Scientist: The target is the inclusion body protein from Xenorhabdus: MPIVGPKIIDILIVVKVEDIVNKYGGLFSQHINIPTPINDYNKYFHLFSEKGNVYSNEGTGDLVVRADKGSVLRWREVTLTKDALYSAALVKFESIPLHNKVAEEQLKDYFTALTVGHFDNYVPNVKTGSPLLVEIKEVESYFWETTVHKMPLPGTKRQLNYSLTFGIYKEGNFLGYIVMDPGVILDNSINV

The starting minibinder is: MKRFGIDEESLKILAEVFKNNYENGSVELAKELVRYYIRVRLGMEATDELVEELFEELKRYIQ

The two are predicted to dock like this:
């Protein structure tokens, strides 16, 4: 039974890194806390989740997923680039705080500390041949995960926005940090 | 800067990133950075008026 108590919500982030580099000329911030915002991020970020997890806007940078108490959210990325020239690493999550005002609720109010997990993937590789040959490669991958530890009051729902910061690399050399802001919804409105 | 409440250390970092975007990029890139900073780091509504105000203050600061 793969659902060990809670629902697992996988979010795949497709990043068109080469297009971003071409648009911004590599003018990326070297400071993780002031990353370069991607102003047309919907052109470059496409987020997906499994059937039933999507609240709205799948395939865009504005994907909103639906989660419950105990749900485990996991983010991983894949990069679109010619010849694997560029890559991205998801390096930071944060809520959007209010300075010098009554604080809005933050990601940490509802979610456990985000941590990096690792899994072995079994990836098919098709080799030239007659007939074609398929080799299975075991490749270690990472994801960021968190657990919903609190839900809004019964009969209510809450949309929480967060920032995803990526490190951008060219052939393994760090170019800088970029950021985009998706959302998640915690919906406790279902009653029986 | 008084309206925004940005401390000296943070201002130096913001100005460094701003200067690079403004001088080596474009006004658009620099304003998007300012909008992000207001919304995310300052936690304020990033109206066009506030974006323009901070943008002009940063221009003066890096001169």
């Amino acid at each position: 039974m793969p659902i060990v108590g809670p629902k697992i919500i996988d979010i795949l982030i497709v990043v068109k890194v080469e297009d971003i580099v071409n648009k911004y000329g590599g003018l990326f911030s070297q400071h993780i806390n002031i990353p370069t915002p991607i102003n047309d991020y919907n052109k470059y970020f496409h987020l997906f989740s499994e059937k039933g997890n999507v609240y709205s806007n799948e395939g865009t940078g504005d994907l909103v997923v639906r989660a419950d108490k105990g749900s485990v959210l996991r983010w991983r990325e894949v990069t679109l680039t010619k010849d694997a020239l560029y890559s991205a690493a998801l390096v930071k999550f944060e809520s959007i705080p209010l300075h010098n005002k009554v604080a809005e609720e933050q990601l940490k109010d509802y979610f456990t500390a985000l941590t990096v997990g690792h899994f072995d993937n079994y990836v098919p590789n098709v080799k030239t041949g007659s007939p074609l040959l398929v080799e299975i490669k075991e490749v270690e991958s990472y994801f960021w995960e968190t657990t919903v530890h609190k839900m809004p009051l019964p009969g209510t729902k809450r949309q929480l926005n967060y920032s995803l910061t990526f490190g951008i690399y060219k052939e393994g050399n760090f170019l800088g940090y970029i950021v985009m802001d998706p959302g998640v919804i915690l919906d406790n409105s279902i009653n029986v | 800067m008084k309206r925004f409440g940005i401390d000296e250390e943070s201002l130096k970092i913001l100005a460094e990133v701003f200067k690079n975007n403004y001088e080596n990029g474009s006004v658009e890139l620099a304003k998007e950075l300012v909008r992000y900073y207001i919304r995310v780091r300052l936690g304020m509504e990033a109206t066009d008026e506030l974006v323009e105000e901070l943008f002009e203050e940063l221009k003066r600061y890096i001169q």

Colleague: All the structures and binding outcomes here come from computation, not measurement.

Scientist: Binder I38, in helix 2, has no stable contact with the target. Tell me plainly whether I38L helps or harms binding.

Colleague: Neither, really, in the prediction. Leucine makes no lasting contact either, which probably explains it. The starting design remains the incumbent.

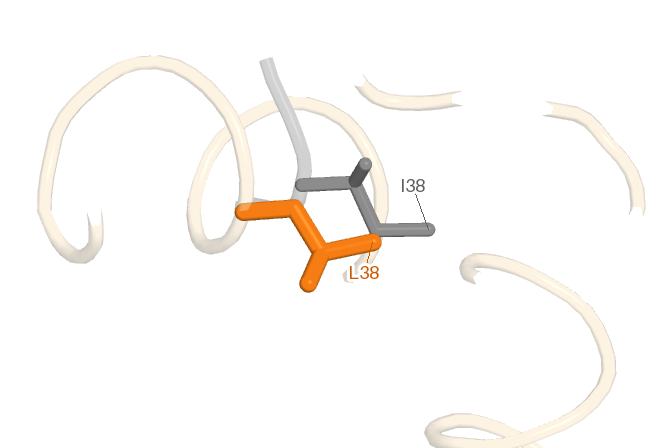
The I38L change, with the old side chain gray and the new one orange; target residues, blue in close-ups, are too distant to appear here. Only one of the repeated predictions is pictured each time, with dashes for its possible hydrogen bonds; the text counts only contacts that most of the models share.

Scientist: Binder E32, in helix 2, rests against target N39. True or false: with E32Q, the binder no longer binds as well as the incumbent.

Colleague: False; it is predicted to bind better, so E32Q is carried forward. Glutamine keeps the packing and adds a hydrogen bond to N39, perhaps because its amide can donate as well as accept. Binder N20 also gains a hydrogen bond to the target's G26 backbone.

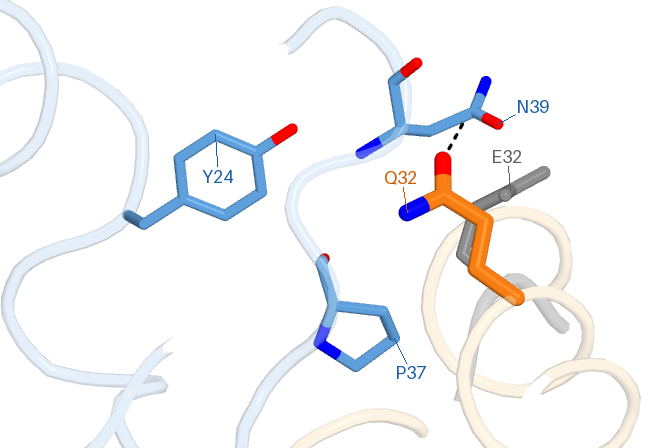
E32Q beside target Y24, P37 and N39.

Scientist: In helix 1, binder E16 packs against target H31 and hydrogen-bonds to it. After E16D, how well does this variant bind?

Colleague: About as well as before, by prediction. The shorter aspartate loses the packing but keeps the hydrogen bond, which may be the more useful contact. The incumbent retains E16.

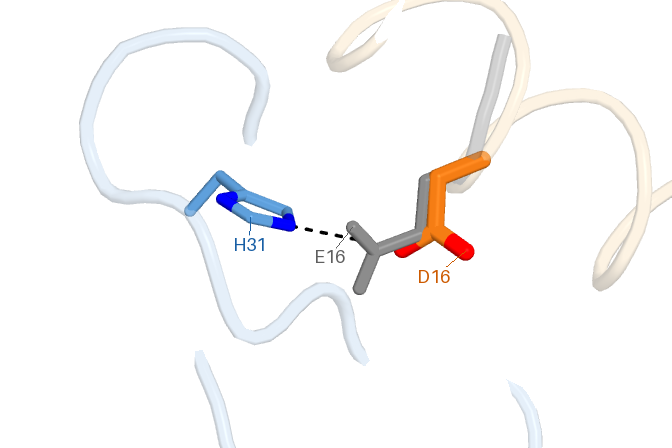
E16D beside target H31.

Scientist: Its neighbor, binder V17, sits against target S29 and I34. Does pairing V17E with E16M, at that H31 contact, help or harm?

Colleague: It harms predicted binding greatly. M16 only grazes H31, without the hydrogen bond. E17 meets target S29 and H31 and hydrogen-bonds to the Q30 backbone, but leaves I34. Binder N20 loses its bond too, though binder L33 and R41 gain contacts. Either change could be responsible.

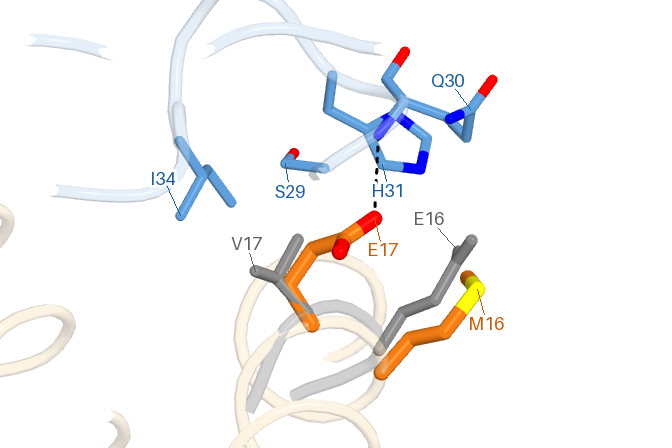
E16M and V17E with target S29, Q30, H31 and I34.

Scientist: Binder L33, in helix 2, just brushes target I34, P35 and P37. True or false: L33F binds less well than the incumbent.

Colleague: True, far less well in the model. Phenylalanine presses on target S29 and I34 through P37, and binder Y36 gains a hydrogen bond to target E94. But binder E16, V17 and N20 each lose a contact, suggesting that the bulky ring displaces helix 1.

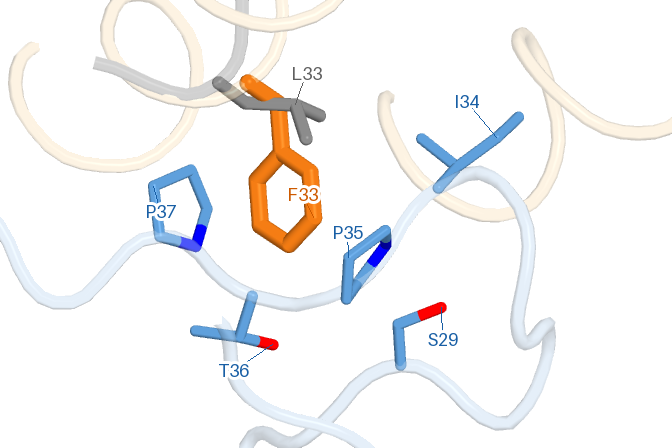
L33F with target S29, I34, P35, T36 and P37.

Scientist: Back to binder V17, against target S29 and I34. How good is binding after V17A?

Colleague: It is expected to be weaker. Alanine scarcely reaches either residue, and binder E16 stops packing against target H31, although binder R41 adds a hydrogen bond to target N33. A lone methyl group seems too small for this space.

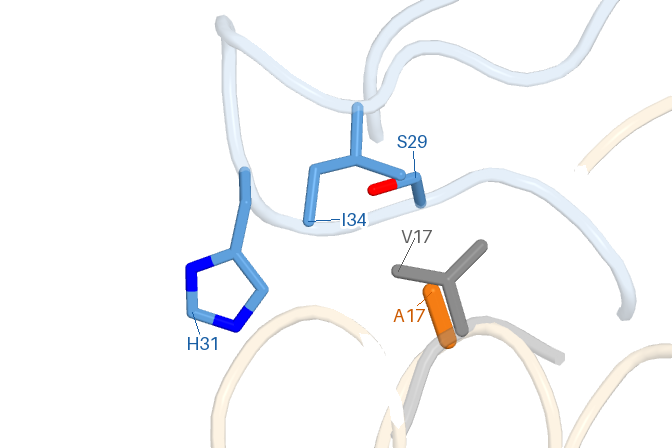
V17A near target S29, H31 and I34.

Scientist: V17M puts a longer side chain at that same contact. Does it help or harm?

Colleague: It harms predicted binding severely. No reliable bound arrangement emerges, so there are no new contacts to interpret. Methionine may be too long for a space that suits valine.

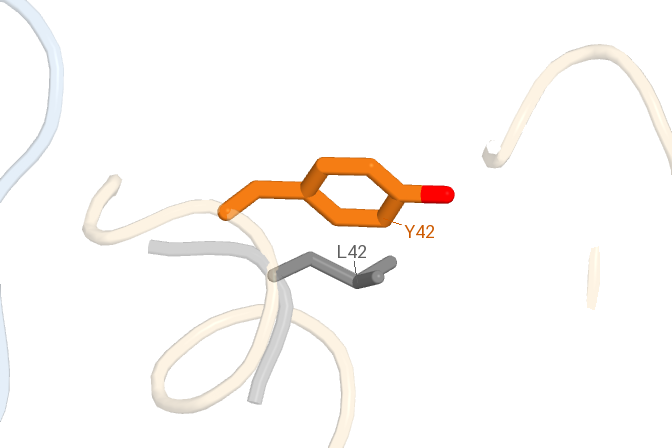
L42Y, with no target residue near enough to be drawn.

Scientist: That takes V17M out of turn, since L42Y precedes it against the same incumbent. Binder L42, in helix 2, has no consistent target contact. True or false: L42Y weakens binding.

Colleague: True, as predicted. Tyrosine only skims target H99, and binder N20 loses its bond to target G26. These contacts don't clearly explain the decline. Neither L42Y nor V17M is kept.

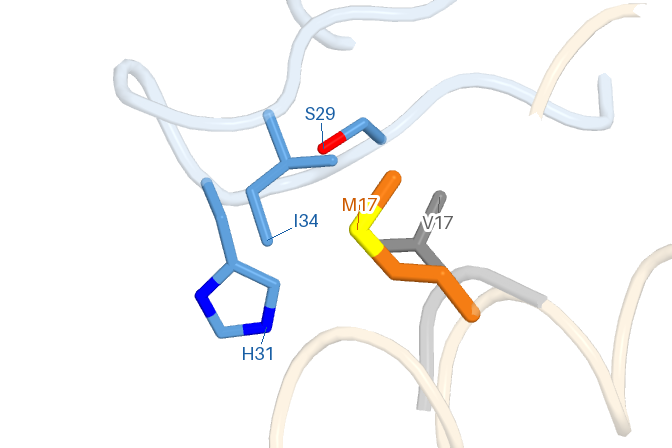
V17M near target S29, H31 and I34.

Scientist: V17T keeps valine's branched shape beside target S29 and I34. How well does that variant bind?

Colleague: Far less well, the prediction says. Threonine holds on to S29 but loses I34, plausibly because a hydroxyl replaces a methyl beside that nonpolar side chain. Taken together, the variants suggest that this position needs both valine's size and its hydrophobicity.

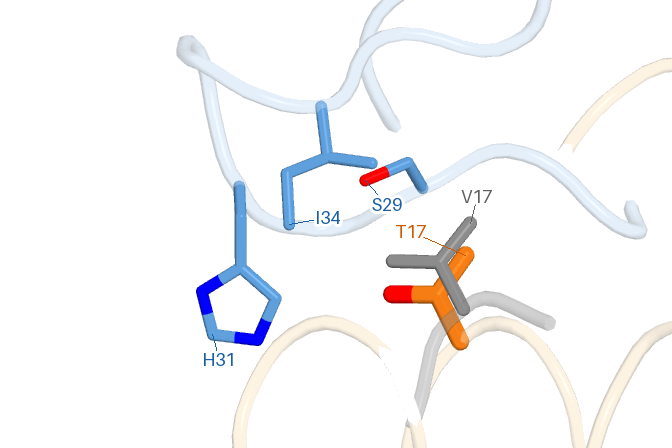
V17T near target S29, H31 and I34.

Scientist: Binder G25, in helix 1, lightly touches target L27. Tell me plainly whether G25T helps or harms.

Colleague: It harms modelled binding badly, leaving no dependable placement on the target. Contacts can't explain this, but glycine may allow a close approach or a backbone shape that branched threonine cannot.

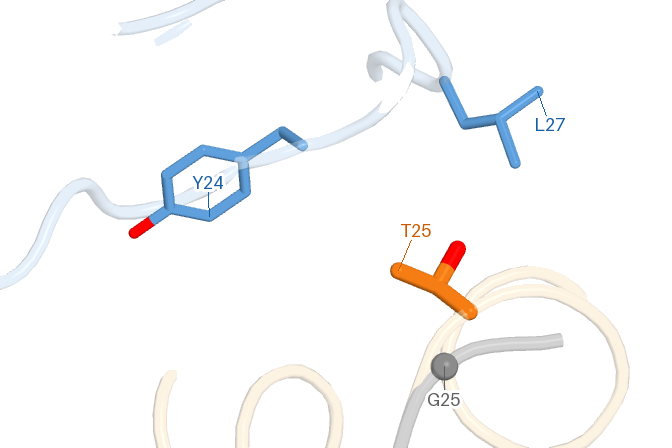
G25T near target Y24 and L27.

Scientist: Binder L29, in helix 2, lies against target Y24 and L27, while binder M44, in a loop, grazes target H99. True or false: L29I with M44A binds less well than the incumbent.

Colleague: True, predicted binding falls. I29 keeps Y24 but loses L27, A44 has no stable contact, and binder V17 slips off target I34. Reduced nonpolar packing is a likely cause, though the two changes can't be separated.

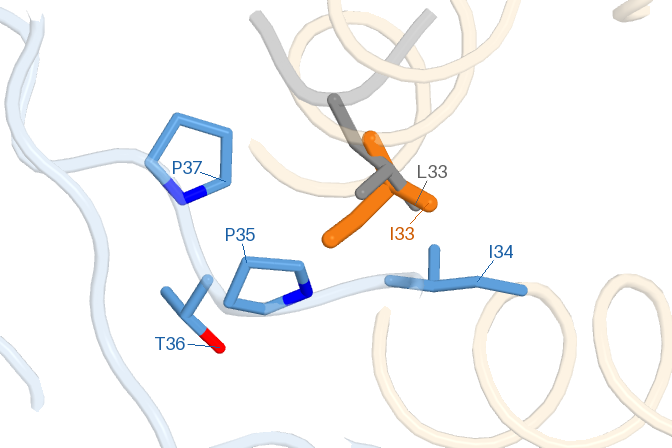
L33I with target I34, P35, T36 and P37.

Scientist: Just before that pair in order comes L33I, replacing the binder leucine that brushes target I34, P35 and P37. How well does it bind?

Colleague: Less well than the same incumbent, by prediction. Isoleucine touches those residues and target T36 only lightly, while binder I13 loses target I34 and binder N20 loses its hydrogen bond. As with phenylalanine, a different shape here seems to unsettle helix 1. Neither this variant nor L29I with M44A is kept.

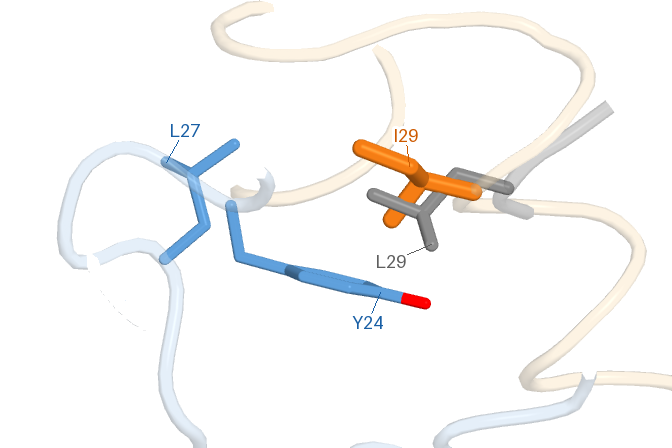
L29I beside target Y24 and L27.

Scientist: Binder Y36, in helix 2, lies across target P35, P37 and V179. Does Y36W help or harm?

Colleague: It helps predicted binding and joins E32Q in the incumbent. Tryptophan meets the same residues, and its larger ring may cover that nonpolar patch more fully. Binder N20 loses its bond to target G26, so that bond appears dispensable.

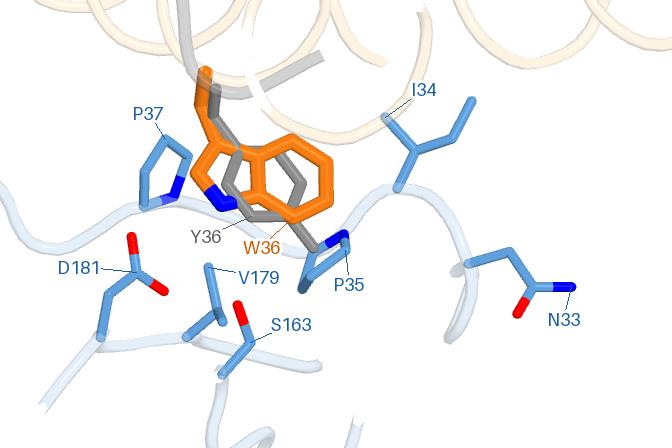
Y36W among target residues including P35, P37, V179 and D181.

Scientist: Binder N20, in helix 1, now just skims target L27, and binder R39, in helix 2, forms a salt bridge with target D181. True or false: N20Q with R39Q weakens binding.

Colleague: True, it is computed to bind less well. Q20 grazes target L27 and F28, and Q39 only brushes target P97. Losing the charge pair is a plausible cause, but N20Q could contribute.

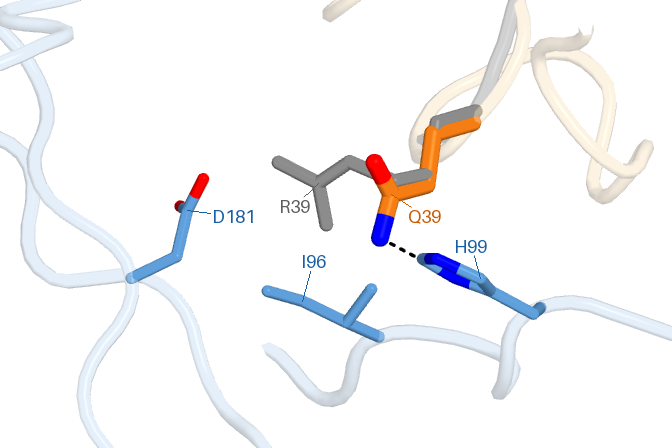
R39Q with target I96, H99 and D181.

Scientist: Binder N21, in helix 1, makes glancing contact with target L27, and binder E45, in a loop, has no steady partner. After N21I and E45Y, how well does the variant bind?

Colleague: Better than before, by prediction, and both are kept. Y45 settles against target H99, while I21 lightly touches target L27 and T36. Binder N20 regains its bond to target G26, and binder L33 packs against target P37. The added packing may explain the gain, but neither change can be credited alone.

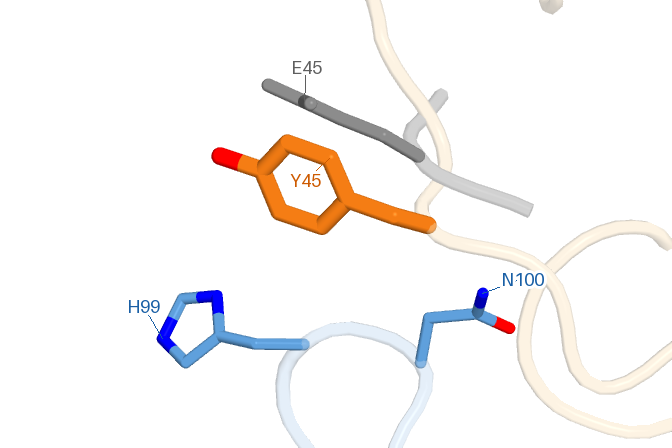
E45Y beside target H99 and N100.

Scientist: Which design is best overall?

Colleague: The one carrying N21I, E32Q, Y36W and E45Y, which has a confidently modelled interface and is predicted to bind far better than the start: MKRFGIDEESLKILAEVFKNIYENGSVELAKQLVRWYIRVRLGMYATDELVEELFEELKRYIQ

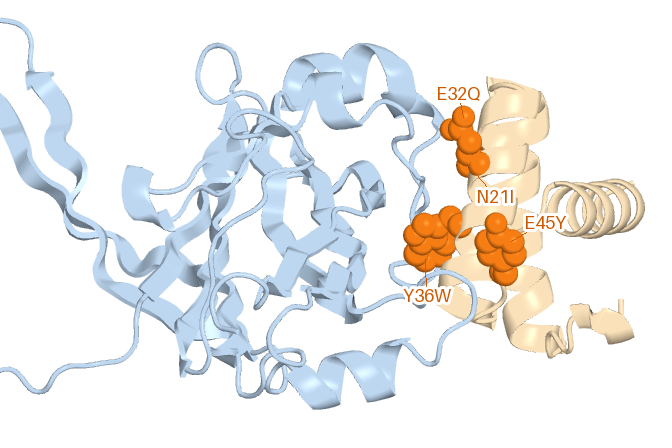
The final complex, with the target pale blue, the binder pale orange and side chains that differ from the start as orange spheres.

Scientist: What does this target want from a binder?

Colleague: The predictions favor nonpolar packing around target I34, supplied by binder I13, L14, V17 and Y37, with valine preferred at 17. Either glutamate or aspartate at binder 16 can hydrogen-bond to target H31.

Along helix 2, they favor binder L29 against target Y24, glutamine at 32 bonding to target N39, leucine at 33 against target P37, and tryptophan at 36 over target P35 and V179. In the final model, that tryptophan also hydrogen-bonds to target D181. Binder R39 and R41 form salt bridges with target D181 and E94, respectively, and binder V40 covers target I96. Binder Y45, against target H99, is favored together with I21.

They argue against making binder V17 smaller, longer or polar, reshaping L33, or introducing G25T or L42Y. Preserving L29 and the charge of R39 also looks prudent, though that evidence comes only from paired changes.